Sequence variants of a minibinder against ferredoxin

Our target was a 2Fe-2S ferredoxin, with this sequence: MSDADTDVWDVTIEIPADADLEEAGETHTIRVGSEEYILAAAREQGLWVPADCQQGWCITCAATVLEGDVDQSDAKRYYSEDADADFALICTAKPNSDVTLKVGAHEELLRHRADTDRPPGSSKL

The starting design was a minibinder of 93 residues: SEEERRELKRRAWEIIAFMDQIAMRMSDEDRERAERMSEELSQARDALEGMRKAARLLLEIARKIGMTEEEIKRKMRRYEKDGFFEFFMRMAQ

All the structures and binding effects that follow came from computation, and none was measured.

The first trial made the mutation R6N in the binder's first helix, and it ranked lower than the start. A long, positively charged arginine had become a short, neutral asparagine. Neither design could be placed reliably on the target, so there were no contacts to explain the difference.

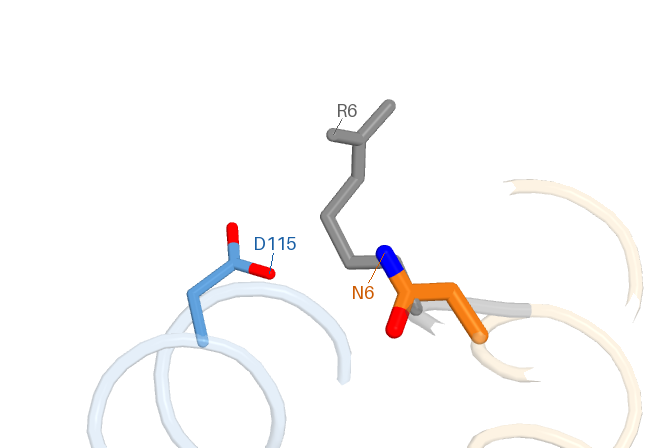
The binder's R6N mutation with target Asp115, showing the old side chain in gray, the new one in orange and the target residue in blue. Each close-up shows one of several predicted models, with close polar atoms joined by dashes; the discussion ignores those that don't recur across predictions.

Next came A17V, further along the same helix, which was predicted to impair binding. Valine is bulkier than alanine and less comfortable in a helix. Either property might have mattered, but the binding geometry was still uncertain.

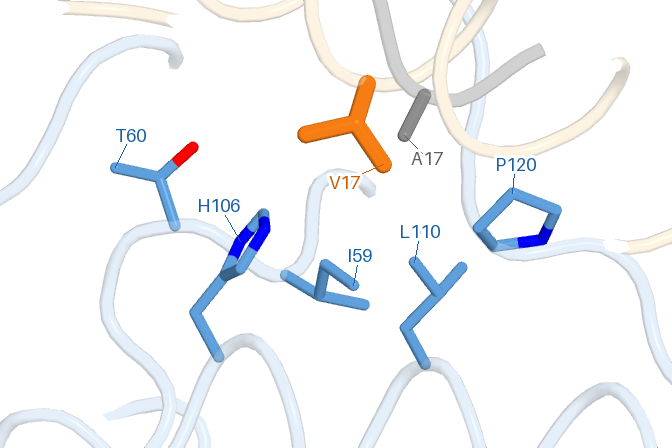
A17V with target Ile59, Thr60, His106, Leu110 and Pro120.

The third trial, K75N in the fourth helix, was inferior to the start by the score. It removed a positive charge and introduced a poorer helix former. With no dependable model of either complex, the cause remained open.

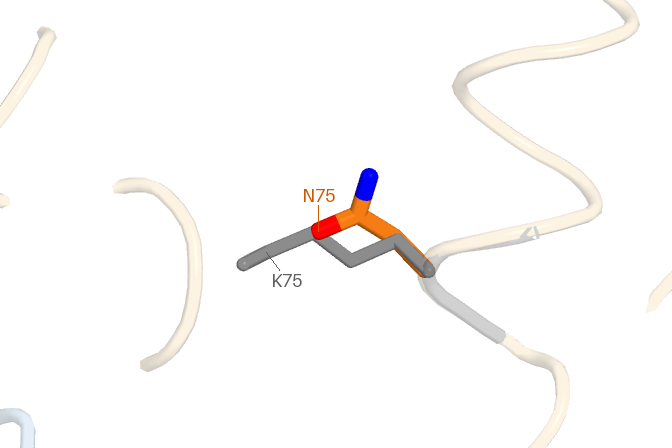
K75N, with the old binder laid onto the new pose and no target residue near enough to draw.

The fourth trial paired Q21M in the first helix with Y79H in a loop, and the pair was expected to reduce affinity. Once more the binder had no well-defined position, and the two effects could not be separated. The start remained the running best.

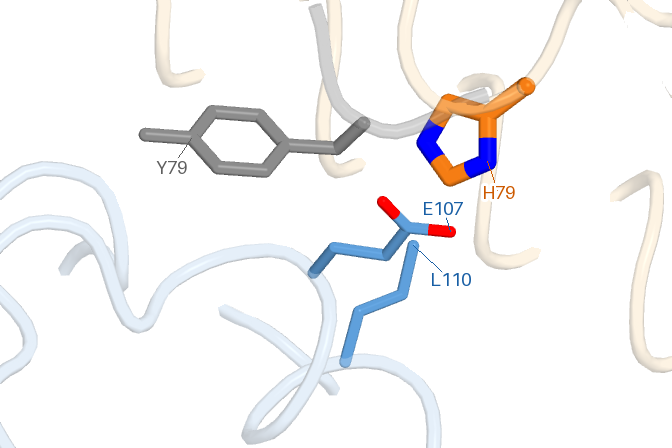
Y79H with target Glu107 and Leu110, the old binder overlaid on the new pose.

Then came R10I in the first helix, which ranked far higher. For the first time the binder took up a well-defined position, with Ile10 resting against the target's Arg111. An arginine here may have been repelled by that positive charge, whereas a hydrophobic side chain can lie along the hydrocarbon stem of Arg111. This variant became the running best.

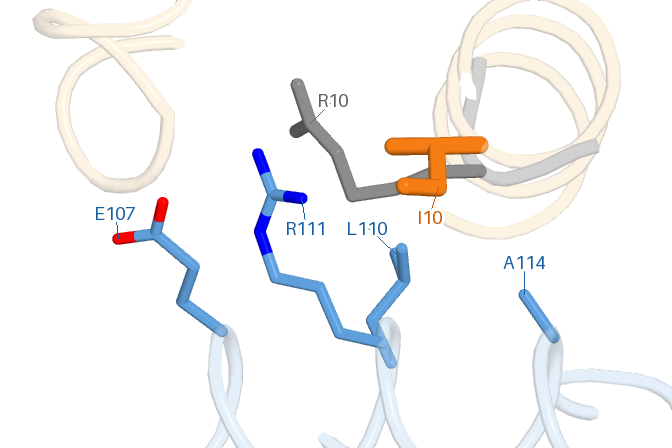
R10I with target Glu107, Leu110, Arg111 and Ala114.

At the same position, I10V left the ranking about where it was. Valine is one carbon smaller than isoleucine and still lay against target Arg111, suggesting that either branched hydrophobic residue would serve. Elsewhere, a salt bridge from binder Arg77 to target Asp20 disappeared with little apparent cost. The running best kept Ile10.

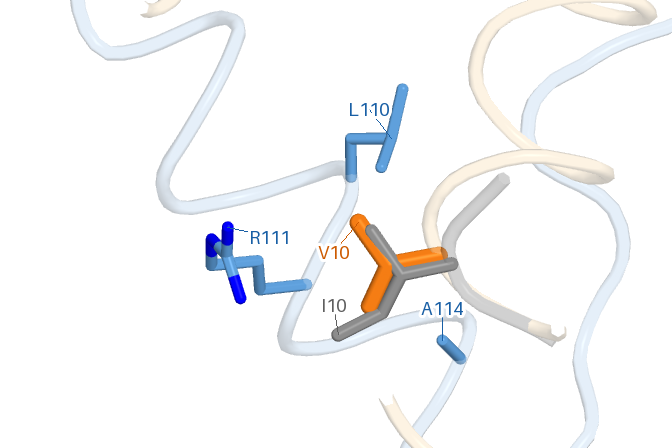
I10V with target Leu110, Arg111 and Ala114.

The seventh trial combined I16D in the first helix with E35L in the second, and it was predicted to impair binding. Asp16 kept the contact that isoleucine had made with target Pro120 and added a salt bridge to target Arg77. Position 35 exchanged target Lys124 for Leu125.

The whole binder also shifted. Its Asp20 gained a salt bridge to target Arg77 but left Gly121, its Met19 left target Ser122, and its Lys9 lost a hydrogen bond to the backbone of target Ala114. Those losses may have outweighed the new charge pairs, though neither mutation could be blamed alone.

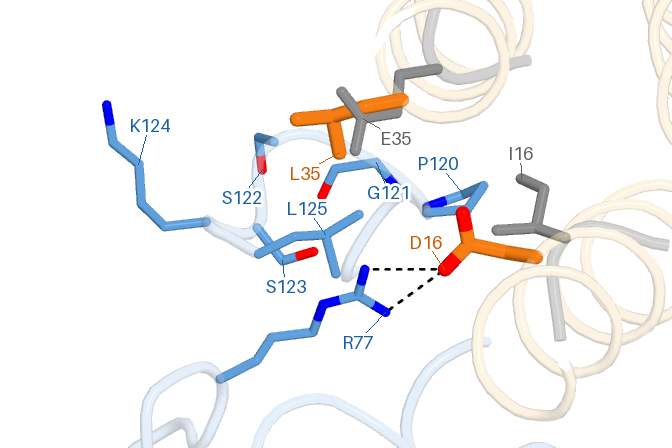
I16D and E35L with target Arg77 and the stretch from Pro120 to Leu125.

With K9Q, in the first helix, the design ranked lower than the running best. Lys9 had nestled against target Ala114, donated a hydrogen bond to its backbone and formed a salt bridge with target Asp117. Glutamine only grazed those two residues. Shorter and uncharged, it apparently could not stand in for lysine at the end of this target helix.

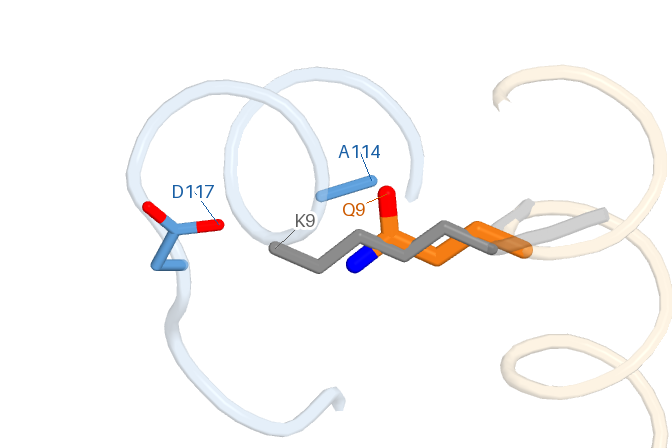
K9Q with target Ala114 and Asp117.

The ninth trial put A17V and M19Q together in the first helix, and the result was far inferior by the score. Ala17 had sat at the fringe of target Leu110 and Pro120, and Met19 had leaned on target Ser122. Afterward the binder could no longer be placed with confidence. Valine at 17 had also ranked lower on its own, so crowding there was plausible, but the methionine substitution may have contributed.

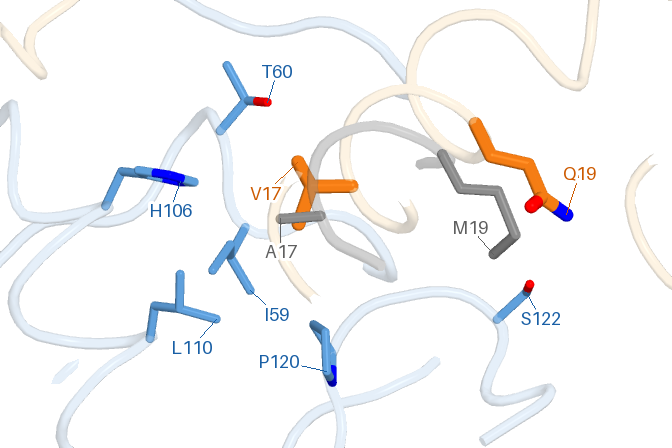
A17V and M19Q with target Ile59, Thr60, His106, Leu110, Pro120 and Ser122.

The loop mutation Y79E made essentially no difference to predicted binding. Tyrosine had lain against target His106 and Leu110, while glutamate found no lasting partner. Binder Met19 lost its contact with target Ser122, and binder Arg78 its salt bridge to target Asp52, but binder Glu35 gained a hydrogen bond to the backbone of target Lys124. The ring seemed dispensable, or its loss was offset. Tyr79 stayed in the running best.

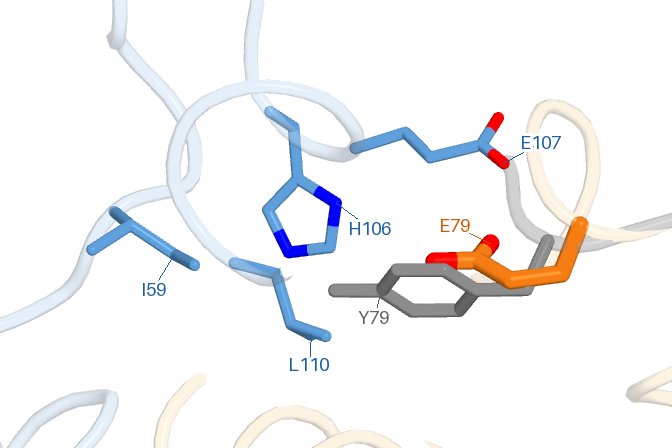
Y79E with target Ile59, His106, Glu107 and Leu110.

The eleventh trial, K9M, was expected to reduce affinity sharply. Methionine is long and flexible like lysine, but it has no charged amino group to offer target Asp117 or the backbone of Ala114. The complex lost its well-defined arrangement, which suggested that a similar shape was not enough here.

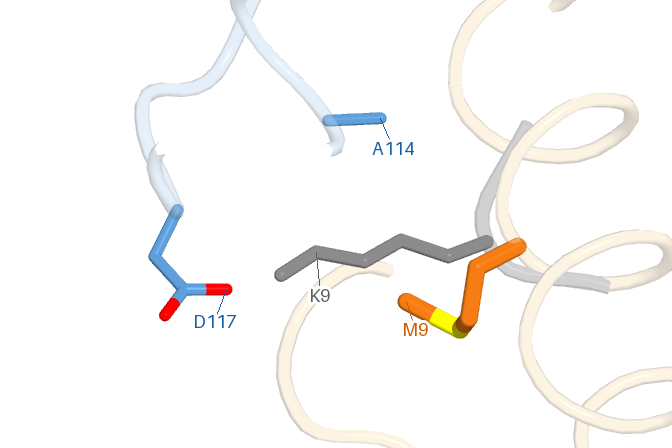
K9M with target Ala114 and Asp117.

M24I, near the end of the first helix, ranked about level with the running best. Met24 had touched target Trp57, and the shorter, branched isoleucine made no consistent contact with the target. That contact therefore appeared to contribute little. The mutation was not carried forward.

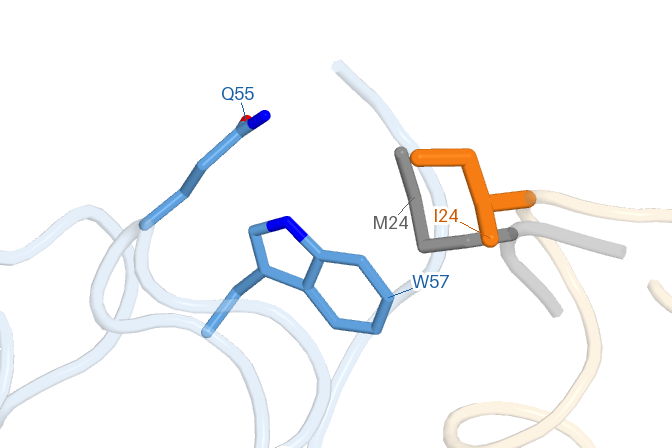
M24I with target Gln55 and Trp57.

The thirteenth trial reversed a charge in the first helix with E14R, and it was predicted to improve binding. Like the glutamate before it, Arg14 lay against target Leu110, but it also formed a salt bridge with target Glu107. That attraction probably outweighed the nearby positive charge of target Arg111.

Elsewhere, binder Glu35 picked up target Ser123, binder Met19 let go of target Ser122, and binder Arg78 lost its salt bridge to target Asp52. The running best now carried R10I and E14R.

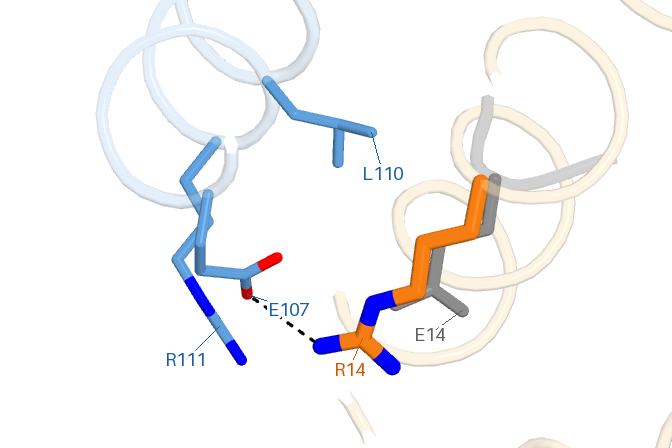
E14R with target Glu107, Leu110 and Arg111.

On that background, D20Y in the first helix was inferior by the score. Binder Asp20 had contacted target Trp57, Gly121 and Ser122, with a hydrogen bond to the Ser122 backbone. Tyrosine preserved these, reached target Cys58 and Pro120, and added a backbone hydrogen bond to Trp57. The binder's Trp13, Gln21 and Met24 gained contacts too.

So the contacts did not explain the outcome. The negative charge or small size of aspartate may have mattered, and a busier interface was no guarantee of a higher rank.

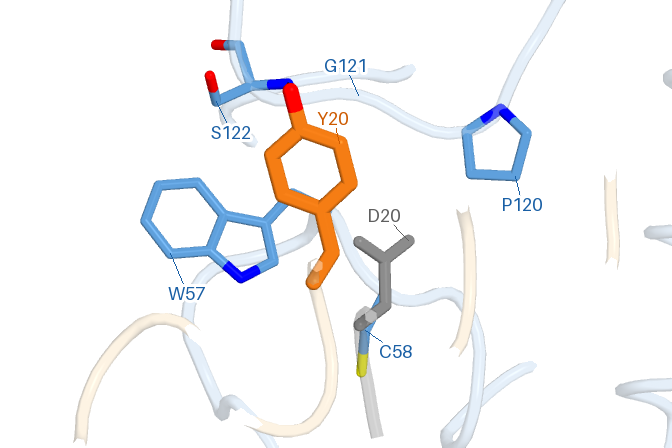
D20Y with target Trp57, Cys58, Pro120, Gly121 and Ser122.

The next mutation, K9Y, ranked far lower. Tyrosine still touched target Ala114, but the backbone hydrogen bond and the salt bridge to target Asp117 were gone. The binder shifted, separating its Trp13 from target Ala114 and costing its Asp20 both the Gly121 contact and the Ser122 hydrogen bond. Glutamine, methionine and tyrosine had now all fallen short of lysine, pointing to its charged tip as the likely missing feature.

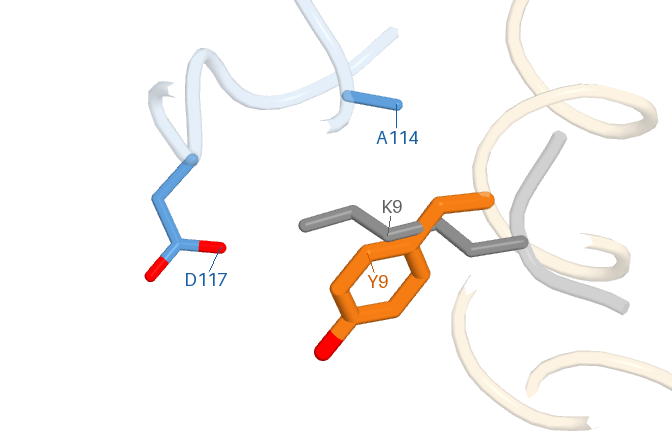
K9Y with target Ala114 and Asp117.

The sixteenth trial joined W13Y in the first helix to S42L in the second, and together they were expected to enhance affinity. Tyr13 occupied the same pocket as the tryptophan, lined by target Leu110, Arg113, Ala114, Arg118, Pro119 and Pro120, although it gave up a hydrogen bond to the Arg118 backbone. Ser42 had lacked a regular partner, whereas Leu42 reached the nonpolar ring of target Pro119.

In addition, binder Met19 met target Gly121 and binder Gln21 hydrogen bonded to target Asp52, while binder Asp20 lost its packing against target Ser122. Added hydrophobic contact was a reasonable explanation, but neither mutation was tested alone. Both entered the running best.

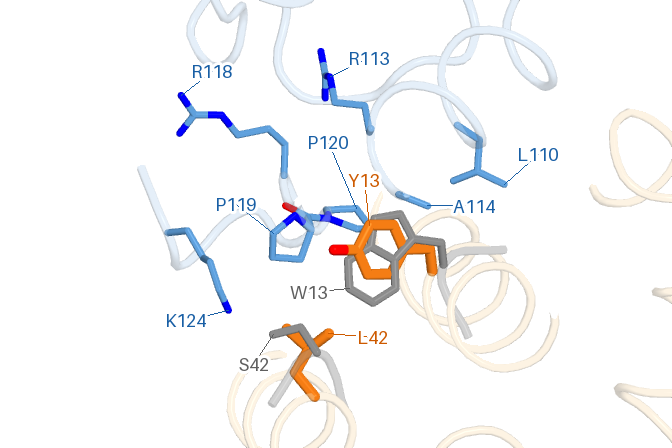
W13Y and S42L with target Leu110, Arg113, Ala114, Arg118, Pro119, Pro120 and Lys124.

R14Y in the first helix, together with R78P in a loop, was predicted to impair binding severely. Tyr14 stayed against target Leu110 but lost the salt bridge to Glu107. Pro78 retained the arginine's contact with target His106 but not the one with Pro50. The missing charge pair could have been responsible, as could the backbone restriction that proline imposes, and this trial did not distinguish them.

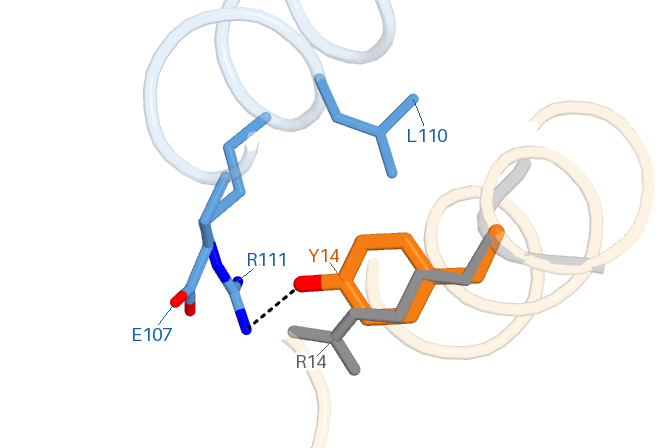
R14Y with target Glu107, Leu110 and Arg111.

The eighteenth trial, Y13I in the first helix with E35Q in the second, ranked far below the running best. Tyr13 had filled the target pocket between Leu110 and Pro120, and Glu35 had hydrogen bonded to target Ser122 and touched Ser123. With both replaced, no reliable binding geometry remained. Isoleucine probably could not cover the surface that a flat ring had spanned, though the lost charge at 35 may also have counted.

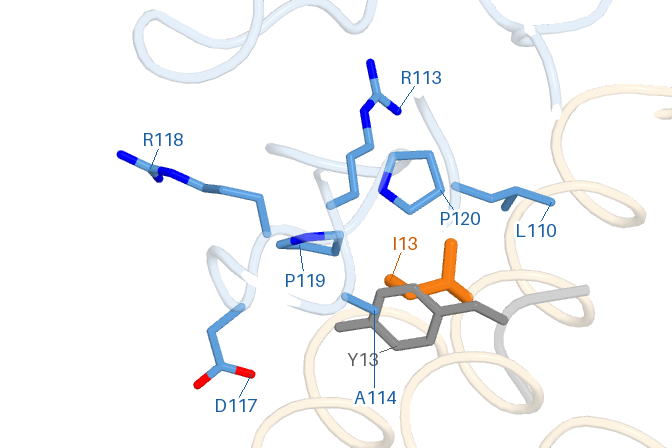
Y13I with target Leu110, Arg113, Ala114 and the stretch from Asp117 to Pro120.

The best design overall was therefore the one from the sixteenth trial. It carried R10I, W13Y, E14R and S42L, had a confidently modelled interface, and was far superior to the start by the score.

Its sequence was: SEEERRELKIRAYRIIAFMDQIAMRMSDEDRERAERMSEELLQARDALEGMRKAARLLLEIARKIGMTEEEIKRKMRRYEKDGFFEFFMRMAQ

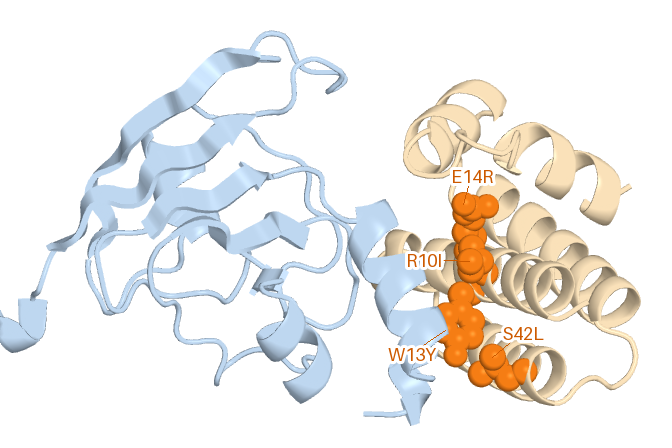
The whole final complex, with the target in pale blue, the binder in pale orange and the side chains that differ from the start as orange spheres.

So what did this target want from a binder? The predictions favored a first helix laid against the target's helix from His106 to Asp115 and the loop after it. They favored lysine at binder position 9, reaching target Asp117 and the Ala114 backbone, and isoleucine or valine at 10, against target Arg111. At 13 they favored an aromatic ring in the pocket beside target Pro119 and Pro120, with tyrosine ranking highest in the company of leucine at 42. Arginine was preferred at 14, paired with target Glu107. At binder position 20, aspartate was preferred to tyrosine, and in the final model it engaged target Arg77 and the backbone of Gly121 and Ser122.

The binder's Met24 and Tyr79 seemed less important, each tolerating the substitution tried there alone. The predictions argued against neutral residues at 9, arginine at 10 and valine at 17, and, without a structural explanation, against asparagine at 6 or 75. Aspartate at 16, isoleucine at 13, tyrosine at 14 and proline at 78 also looked risky, but they appeared only in paired mutations. Overall, matching each side chain's charge and shape to its patch of the target seemed to do more for predicted binding than simply adding contacts.